# Sequence changes in a nanobody directed at an anti-sigma factor antagonist

The target was an anti-sigma factor antagonist from Gammaproteobacteria.

Target sequence: MTIKHQGAVAIIEPQRKRIDASFAIKFREDVVALVEQGQKKLVLNMTNVEFIDSSGLGAVVSIMKVIGGNQNLTLCYVKDSVLAVFKLTRMDKIFIILPNEEEAVARLQP

Starting nanobody, numbered sequentially along the chain: QVQLVESGGGSVQPGGSLRLSCVVSGYTDGVRGVGWFRQVPGKGLEWVSGISFSRGSTYYADSVKGRFTISQDNAKNTVYLQMNSLKPEDTAMYYCAAVRKRPGSDAYDFYWGKGTQVTVSS

Backbone model:
Amino acid sequence: MTIKHQGAVAIIEPQRKRIDASFAIKFREDVVALVEQGQKKLVLNMTNVEFIDSSGLGAVVSIMKVIGGNQNLTLCYVKDSVLAVFKLTRMDKIFIILPNEEEAVARLQP
Amino acid sequence: QVQLVESGGGSVQPGGSLRLSCVVSGYTDGVRGVGWFRQVPGKGLEWVSGISFSRGSTYYADSVKGRFTISQDNAKNTVYLQMNSLKPEDTAMYYCAAVRKRPGSDAYDFYWGKGTQVTVSS
Repeated sequence: MTIKHQGAVAIIEPQRKRIDASFAIKFREDVVALVEQGQKKLVLNMTNVEFIDSSGLGAVVSIMKVIGGNQNLTLCYVKDSVLAVFKLTRMDKIFIILPNEEEAVARLQP
Repeated sequence: QVQLVESGGGSVQPGGSLRLSCVVSGYTDGVRGVGWFRQVPGKGLEWVSGISFSRGSTYYADSVKGRFTISQDNAKNTVYLQMNSLKPEDTAMYYCAAVRKRPGSDAYDFYWGKGTQVTVSS
């Protein structure tokens, strides 16, 4: 995954089409390392992600818990295929999903 | 509970160096790492660098890569930020934050120091 910053916000972009069981553990562990380095505000840029399964969804939920709640995590560029999974599991009511990176970052600014 | 004291700030000319220290004390069980932040008056807080003790990993904001180095002492109670090739835009109040994993939880708590001023000017 790639990581960039805007102020105190870390912008994380998975370089995978699929967030599934083969990636989910590493993805969570990499994000925990960022949190341990002092990064409290996260944007997850989903621009490359076309598929997410239950393992991948579990990783995103775990990240939200690690970061201390949905006020510290926003998602952007969520494709329709992934958004459909969020709606079926009702995670669209828990995750803060915004159309682009600029809005996703702005939502986390104090 | 967790207490942080920054030191090592001061005034330096462009191109100069400073070494900041962040001493972490008090109830330090569960402290997993330290992040350095900076703030210019009237602007937002900027994350600069961080170190994870448990994972042994370090990371840097693009604006400081190649110029700043974060490290930890052998006693594991002090984190340093070596700042080389300093520029006027590095002028800010610098804060360290300790990141502590809450016992019996996935959540992390952040504890902040009071800051140390760095001024880079001719």

All structures and binding outcomes described here were predicted by computation, and none was measured experimentally.

## R32K, S52F and Y59D

In the starting nanobody, Arg32 formed a salt bridge and Ser52 a hydrogen bond with target Glu36, while Tyr59 lay against target Ile3 and His5 and hydrogen-bonded to the Ile3 backbone. The candidate with R32K, S52F and Y59D scored far below this parent sequence and had no reliable binding pose. Phenylalanine could not have kept the serine's hydrogen bond, but any of the changes may have contributed.

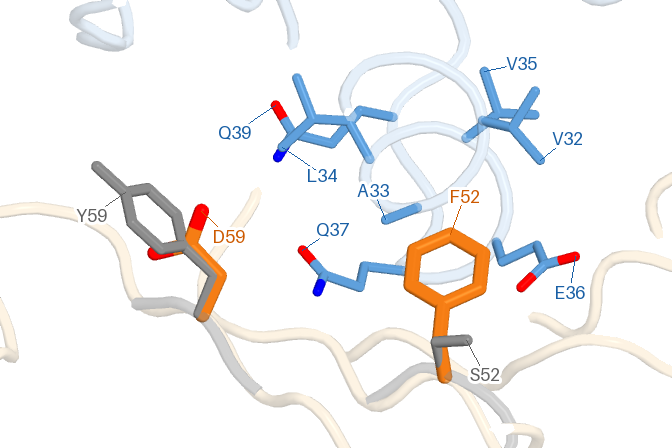
S52F and Y59D overlaid on the parent pose, with old side chains gray, new ones orange, and target residues, including Glu36 and Gln37, blue. In every panel, a dashed line is a polar contact in that particular model; the text goes by what most predictions agree on, which may be fewer bonds.

## G50R and S57Q

Both changes lay beside target Gln37, which the nanobody grazed with Gly50 and hydrogen-bonded through Ser57. Together, G50R and S57Q were predicted to be severely damaging. No dependable complex emerged, possibly because arginine needed room that a glycine site could not offer.

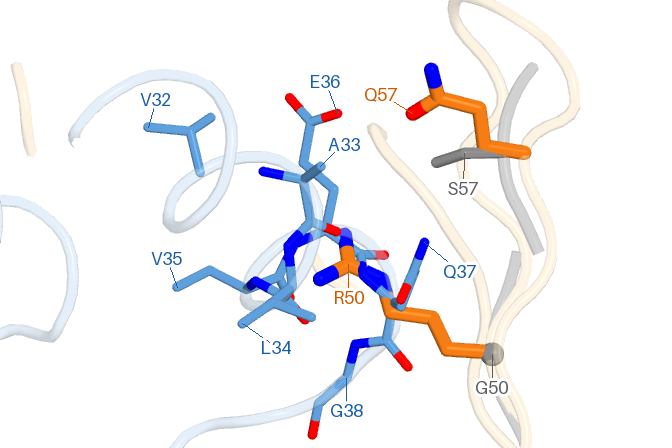
G50R and S57Q overlaid on the parent pose near target Glu36, Gln37 and Gly38.

## T58I

T58I replaced a CDR2 threonine that only brushed target Gln37. The candidate scored above the parent sequence and took its place. Ile58 made the same marginal contact, so the contacts did not explain the gain.

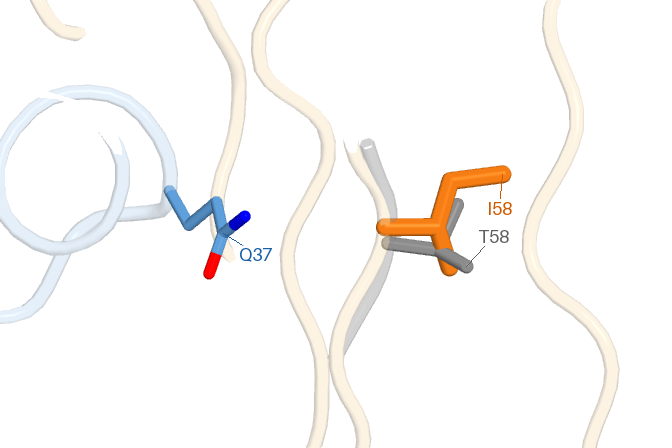
T58I beside target Gln37.

## Y59S and D106E

Y59S removed a ring resting on target Ile3 and His5, and D106E lengthened a CDR3 aspartate that scarcely reached target Lys65 and Val66. Predicted binding was stronger, and both changes were carried forward.

On the nanobody, Ser59 now hydrogen-bonded to target Gln37, and Tyr108 gained contact with target Val32. Glu106 formed a salt bridge with target Arg28, hydrogen-bonded to target Ser62 and lay against target Lys65. Its extra methylene probably brought the carboxylate within reach of these partners, although this candidate did not separate the two changes.

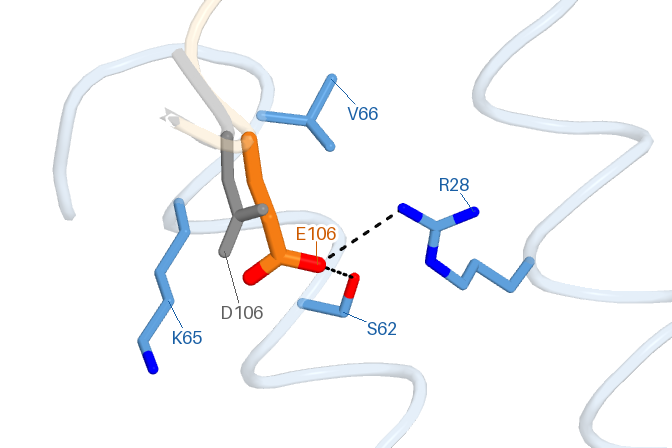
D106E with target Arg28, Ser62, Lys65 and Val66.

## G35Q, S54K and Y108K

Nanobody Gly35 skirted target Gln37 and Gly38, and Ser54 hydrogen-bonded to target Glu36. Tyr108 nestled against target Val32, Val35, Glu36 and Val66, with a hydrogen bond to Glu36 and a backbone pairing with Val66. With G35Q, S54K and Y108K, predicted binding was far weaker, and the nanobody could not be placed reliably. One plausible cause was the exchange of an aromatic ring for a charge among the target's valines.

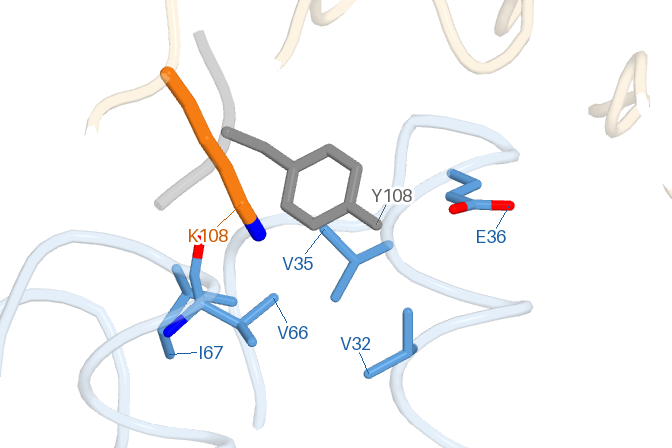
Y108K overlaid on the parent pose near target Val32, Val35, Glu36 and Val66.

## G33Y and Y108N

G33Y enlarged a glycine in slight contact with target Glu36, while Y108N shortened the tyrosine spanning that glutamate and the neighboring valines. This pair scored far below the parent sequence and gave no trustworthy pose. Asparagine, like lysine, probably covered the nonpolar patch poorly, though crowding by the new Tyr33 could also have been responsible.

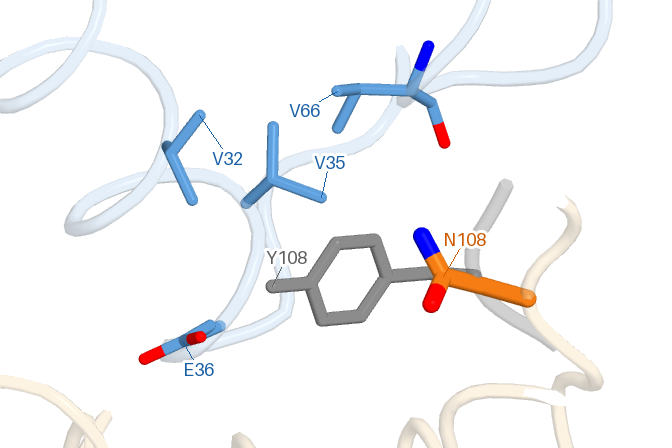
Y108N overlaid on the parent pose beside target Val32, Val35, Glu36 and Val66.

## V99Y

Val99, in CDR3, rested against target Glu36. The single change V99Y was predicted to be highly damaging and left the binding geometry uncertain. A rigid aromatic ring may have been too large for the space beside the target helix.

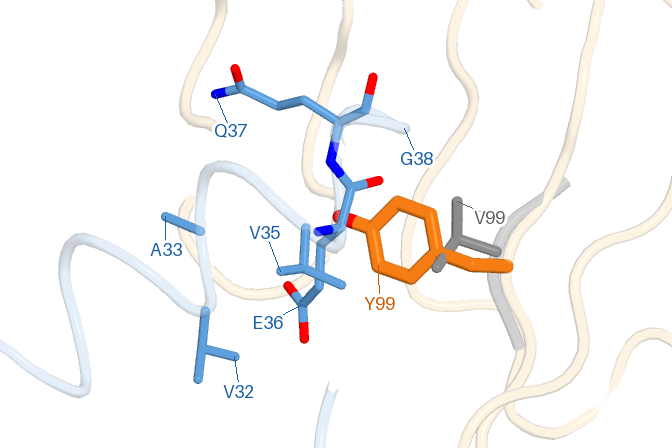
V99Y overlaid on the parent pose near target Val35, Glu36 and Gly38.

## S57E and F110W

S57E replaced the serine hydrogen-bonded to target Gln37, and F110W enlarged a ring lying on target Gly38 and Lys40. The pair was predicted to be tolerated, scoring about level with the parent sequence, which was retained.

Glu57 lost the hydrogen bond and only skimmed target Ala33 and Gln37. Trp110 contacted target Val35 and Lys40 and hydrogen-bonded to the Gly38 backbone. Elsewhere in the nanobody, Ser59 added a backbone hydrogen bond to target Gln37, and Val99 reached target Val35. Gains and losses may have cancelled.

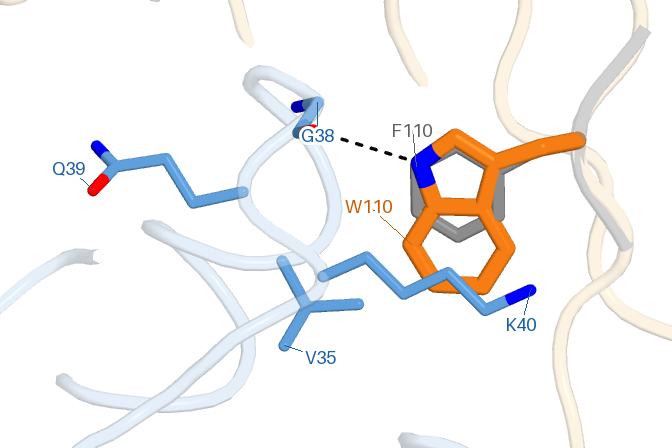
F110W with target Val35, Gly38, Gln39 and Lys40.

## G50T and S54H

G50T added a branched side chain where glycine had grazed target Gln37, and S54H replaced a hydroxyl bonded to target Glu36. Predicted binding was much weaker, with no credible arrangement of the complex. Both positions had appeared in earlier damaging combinations, suggesting a need for small residues, although neither was changed alone.

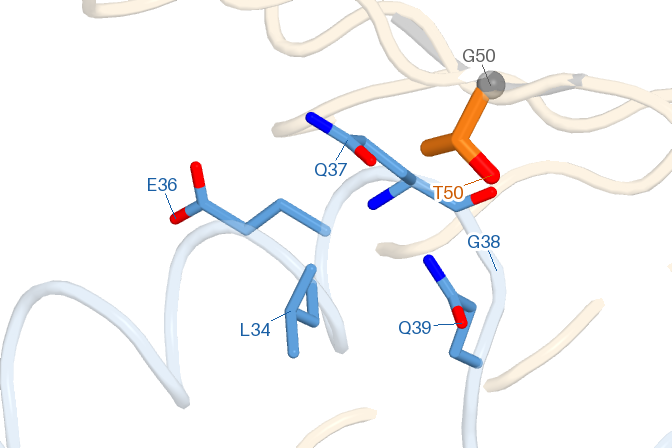
G50T overlaid on the parent pose near target Glu36, Gln37 and Gly38.

## S57L, V99L and F110E

In the parent sequence, Ser57 hydrogen-bonded to target Gln37, Val99 contacted target Glu36, and Phe110 covered target Gly38 and Lys40. The combination of S57L, V99L and F110E was predicted to be advantageous and became the parent sequence.

Leu57 only brushed target Ala33 and Gln37, but Leu99 extended across target Glu36, Gly38 and Lys40, and Glu110 stayed against that lysine. Nanobody Ser59 and Tyr108 gained backbone hydrogen bonds to target Gln37 and Lys40, respectively. Leucine may have filled space that valine left open and tyrosine overfilled, though its contribution was not isolated.

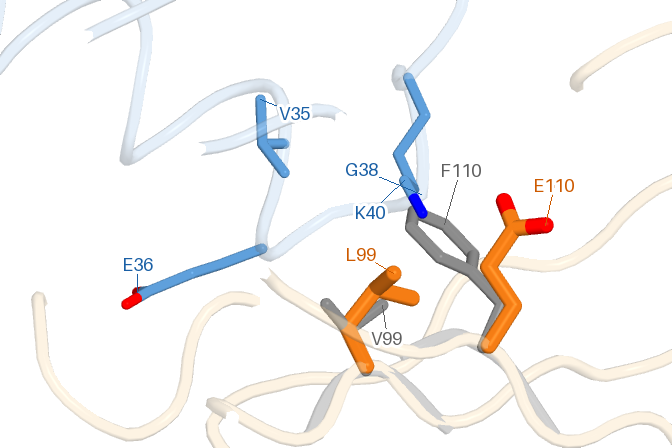
V99L and F110E with target Val35, Glu36, Gly38 and Lys40.

## E110W

E110W put an aromatic ring in place of the glutamate lying against target Lys40. The candidate scored below the parent sequence. Although Trp110 contacted both target Gly38 and Lys40, nanobody Leu99 lost touch with Lys40, and Tyr108 lost its backbone hydrogen bonds to target Lys40 and Val66.

Tryptophan had been tolerated when it replaced phenylalanine alongside Val99, so it may have competed for space with the larger Leu99. Glutamate's charge may also have suited the lysine, although no salt bridge was modelled.

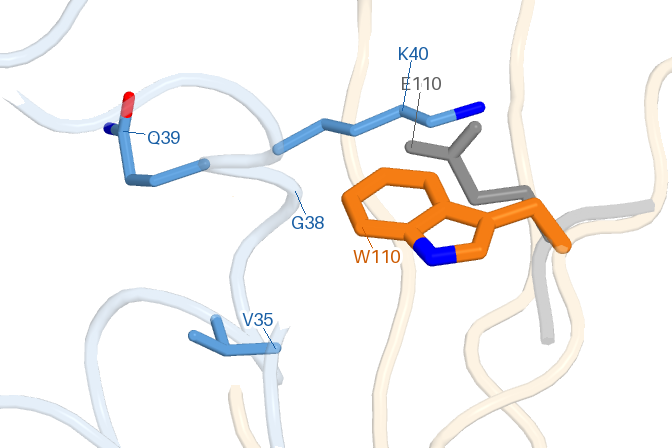
E110W with target Val35, Gly38, Gln39 and Lys40.

## E106D and E110Y

E106D shortened the glutamate engaging target Arg28, Ser62 and Lys65, while E110Y replaced the one beside target Lys40. Predicted binding was weaker. Tyr110 lay on target Gly38 and Lys40 and hydrogen-bonded to their backbones, but Asp106 kept only faint contact with target Lys65 and Val66. The lost salt bridge and hydrogen bond suggested that reach mattered at position 106, though removing the charge at 110 may also have been costly.

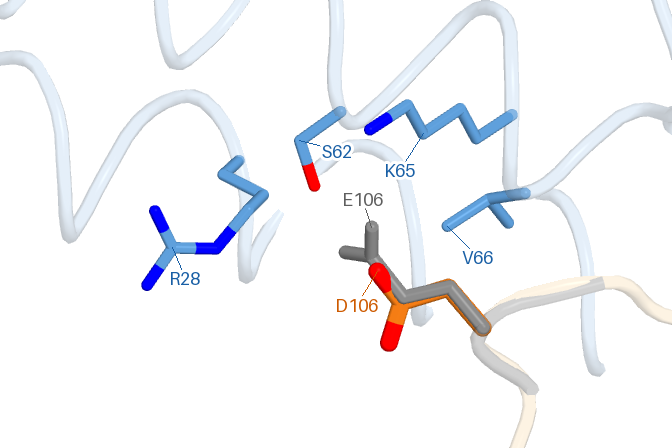
E106D with target Arg28, Ser62, Lys65 and Val66.

## S52I

S52I exchanged a hydrogen-bond donor to target Glu36 for a branched hydrocarbon. The result scored far below the parent sequence. Ile52 pressed against target Ala33, Glu36 and Gln37, but the hydrogen bond disappeared, as did that from nanobody Ser54 to Glu36. Nanobody Arg55 also lost its salt bridge to target Glu29 and its contact with target Val32. The small serine therefore appeared to support a wider polar network in CDR2.

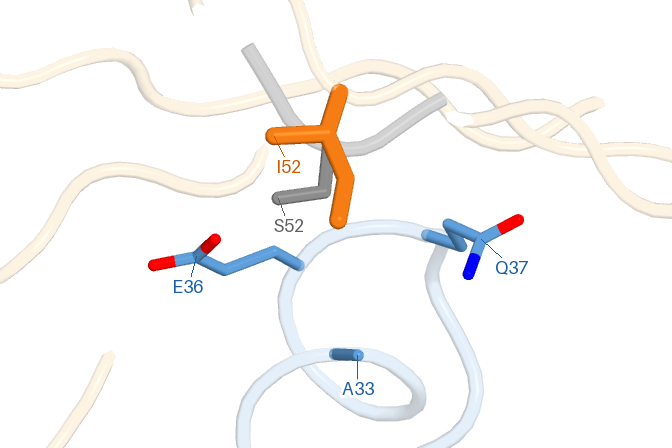
S52I with target Ala33, Glu36 and Gln37.

## I58L

Nanobody Ile58 had only glancing contact with target Gln37. I58L left predicted binding essentially unchanged and was not adopted. Leucine was equally peripheral, suggesting that the branching of this side chain mattered little.

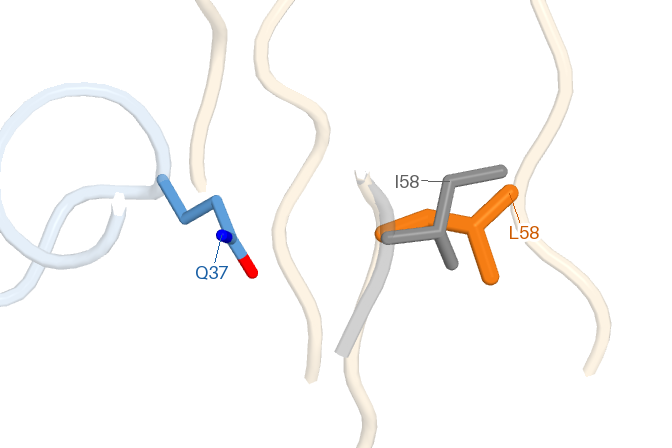
I58L beside target Gln37.

## R32N, S52R and S54T

These changes surrounded target Glu36, against which nanobody Arg32 rested and to which Ser52 and Ser54 donated hydrogen bonds. Jointly, R32N, S52R and S54T were predicted to be very damaging.

Glu36 gained a hydrogen bond from nanobody Asn32, a salt bridge from Arg52 and a backbone pairing with Val34, while Leu99 reached target Val35. However, Thr54 made no stable contact, and nanobody Arg55 lost its salt bridge to Glu36 and its hold on target Val32 and Ala33. The new interactions apparently could not replace the original CDR2 arrangement.

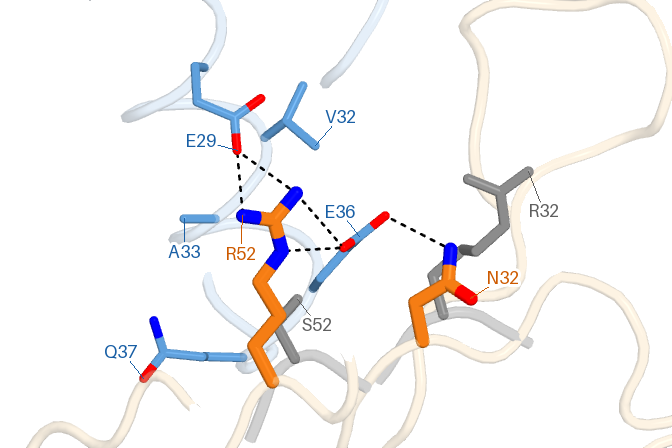
S52R and R32N with target Glu29, Val32, Ala33 and Glu36.

## S52D and L57I

S52D replaced a hydroxyl bonded to target Glu36, and L57I altered a leucine at the margin of target Ala33 and Gln37. Predicted binding was far weaker, and no convincing pose remained. Repulsion between Asp52 and the target glutamate was a likely cause, although an effect of Ile57 could not be excluded.

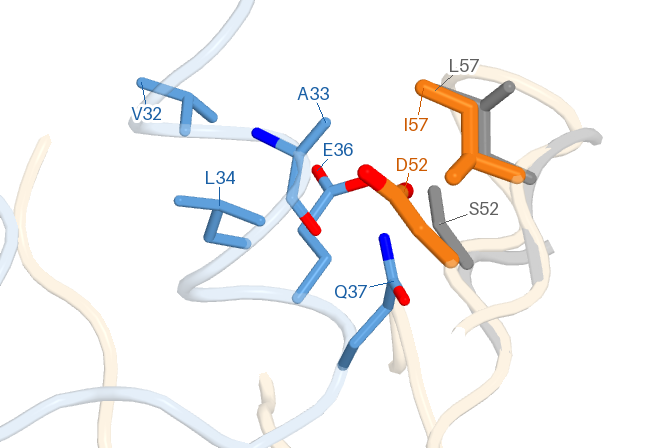
S52D and L57I overlaid on the parent pose near target Ala33, Glu36 and Gln37.

## V34H, G50M and S59H

Nanobody Val34 lightly touched target Glu36 and Gln37, Gly50 bordered that glutamine, and Ser59 held it through hydrogen bonds. The candidate carrying V34H, G50M and S59H scored far below the parent sequence, with no well-defined placement. All three side chains had grown and probably crowded the end of the target helix.

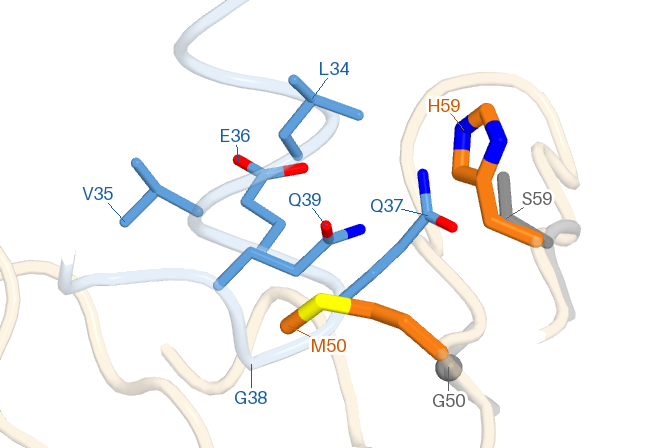
S59H and G50M overlaid on the parent pose near target Glu36, Gln37 and Gly38.

## S57L, T58I, Y59S, V99L, D106E and F110E combined

The best design carried these six changes. It scored far above the starting nanobody, and its interface was predicted with confidence.

Final sequence: QVQLVESGGGSVQPGGSLRLSCVVSGYTDGVRGVGWFRQVPGKGLEWVSGISFSRGLISYADSVKGRFTISQDNAKNTVYLQMNSLKPEDTAMYYCAALRKRPGSEAYDEYWGKGTQVTVSS

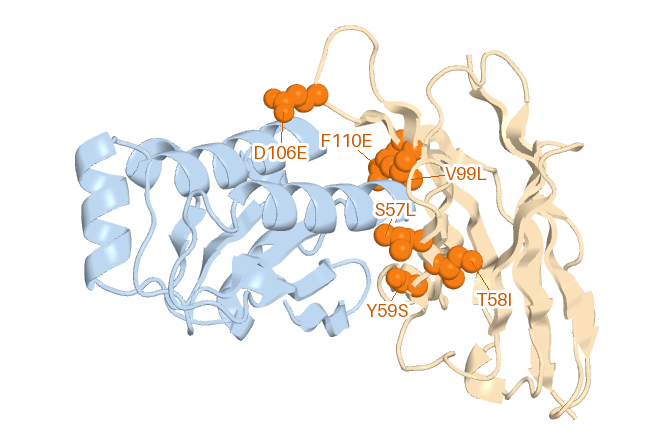
The final complex, with the target pale blue, the nanobody pale orange, and side chains differing from the start as orange spheres.

The predictions favored a binder that surrounded target Glu36 with hydrogen-bond donors. Small hydroxyl side chains at nanobody positions 52 and 54 served this role, together with Arg55, which also paired with target Glu29, and Tyr108, whose ring covered the adjacent target valines. Framework residues Phe37, Leu45, Glu46 and Trp47 held the target loops around Gly7 and Gly38, but were never varied.

The best-scoring combination added a serine at 59 bonded to target Gln37, a medium-sized aliphatic residue at 99, an acid at 106 long enough to reach target Arg28, and glutamate at 110 beside target Lys40. At 58, isoleucine scored above threonine, and leucine served about as well as isoleucine.

The predictions disfavored isoleucine at 52, tyrosine at 99 and tryptophan in place of Glu110. On the less direct evidence of combined changes, they also argued against other bulky or charged residues at 52, enlarging Gly50 or Ser54, and replacing Tyr108. Added contacts were not favored when they came at the expense of the network around target Glu36.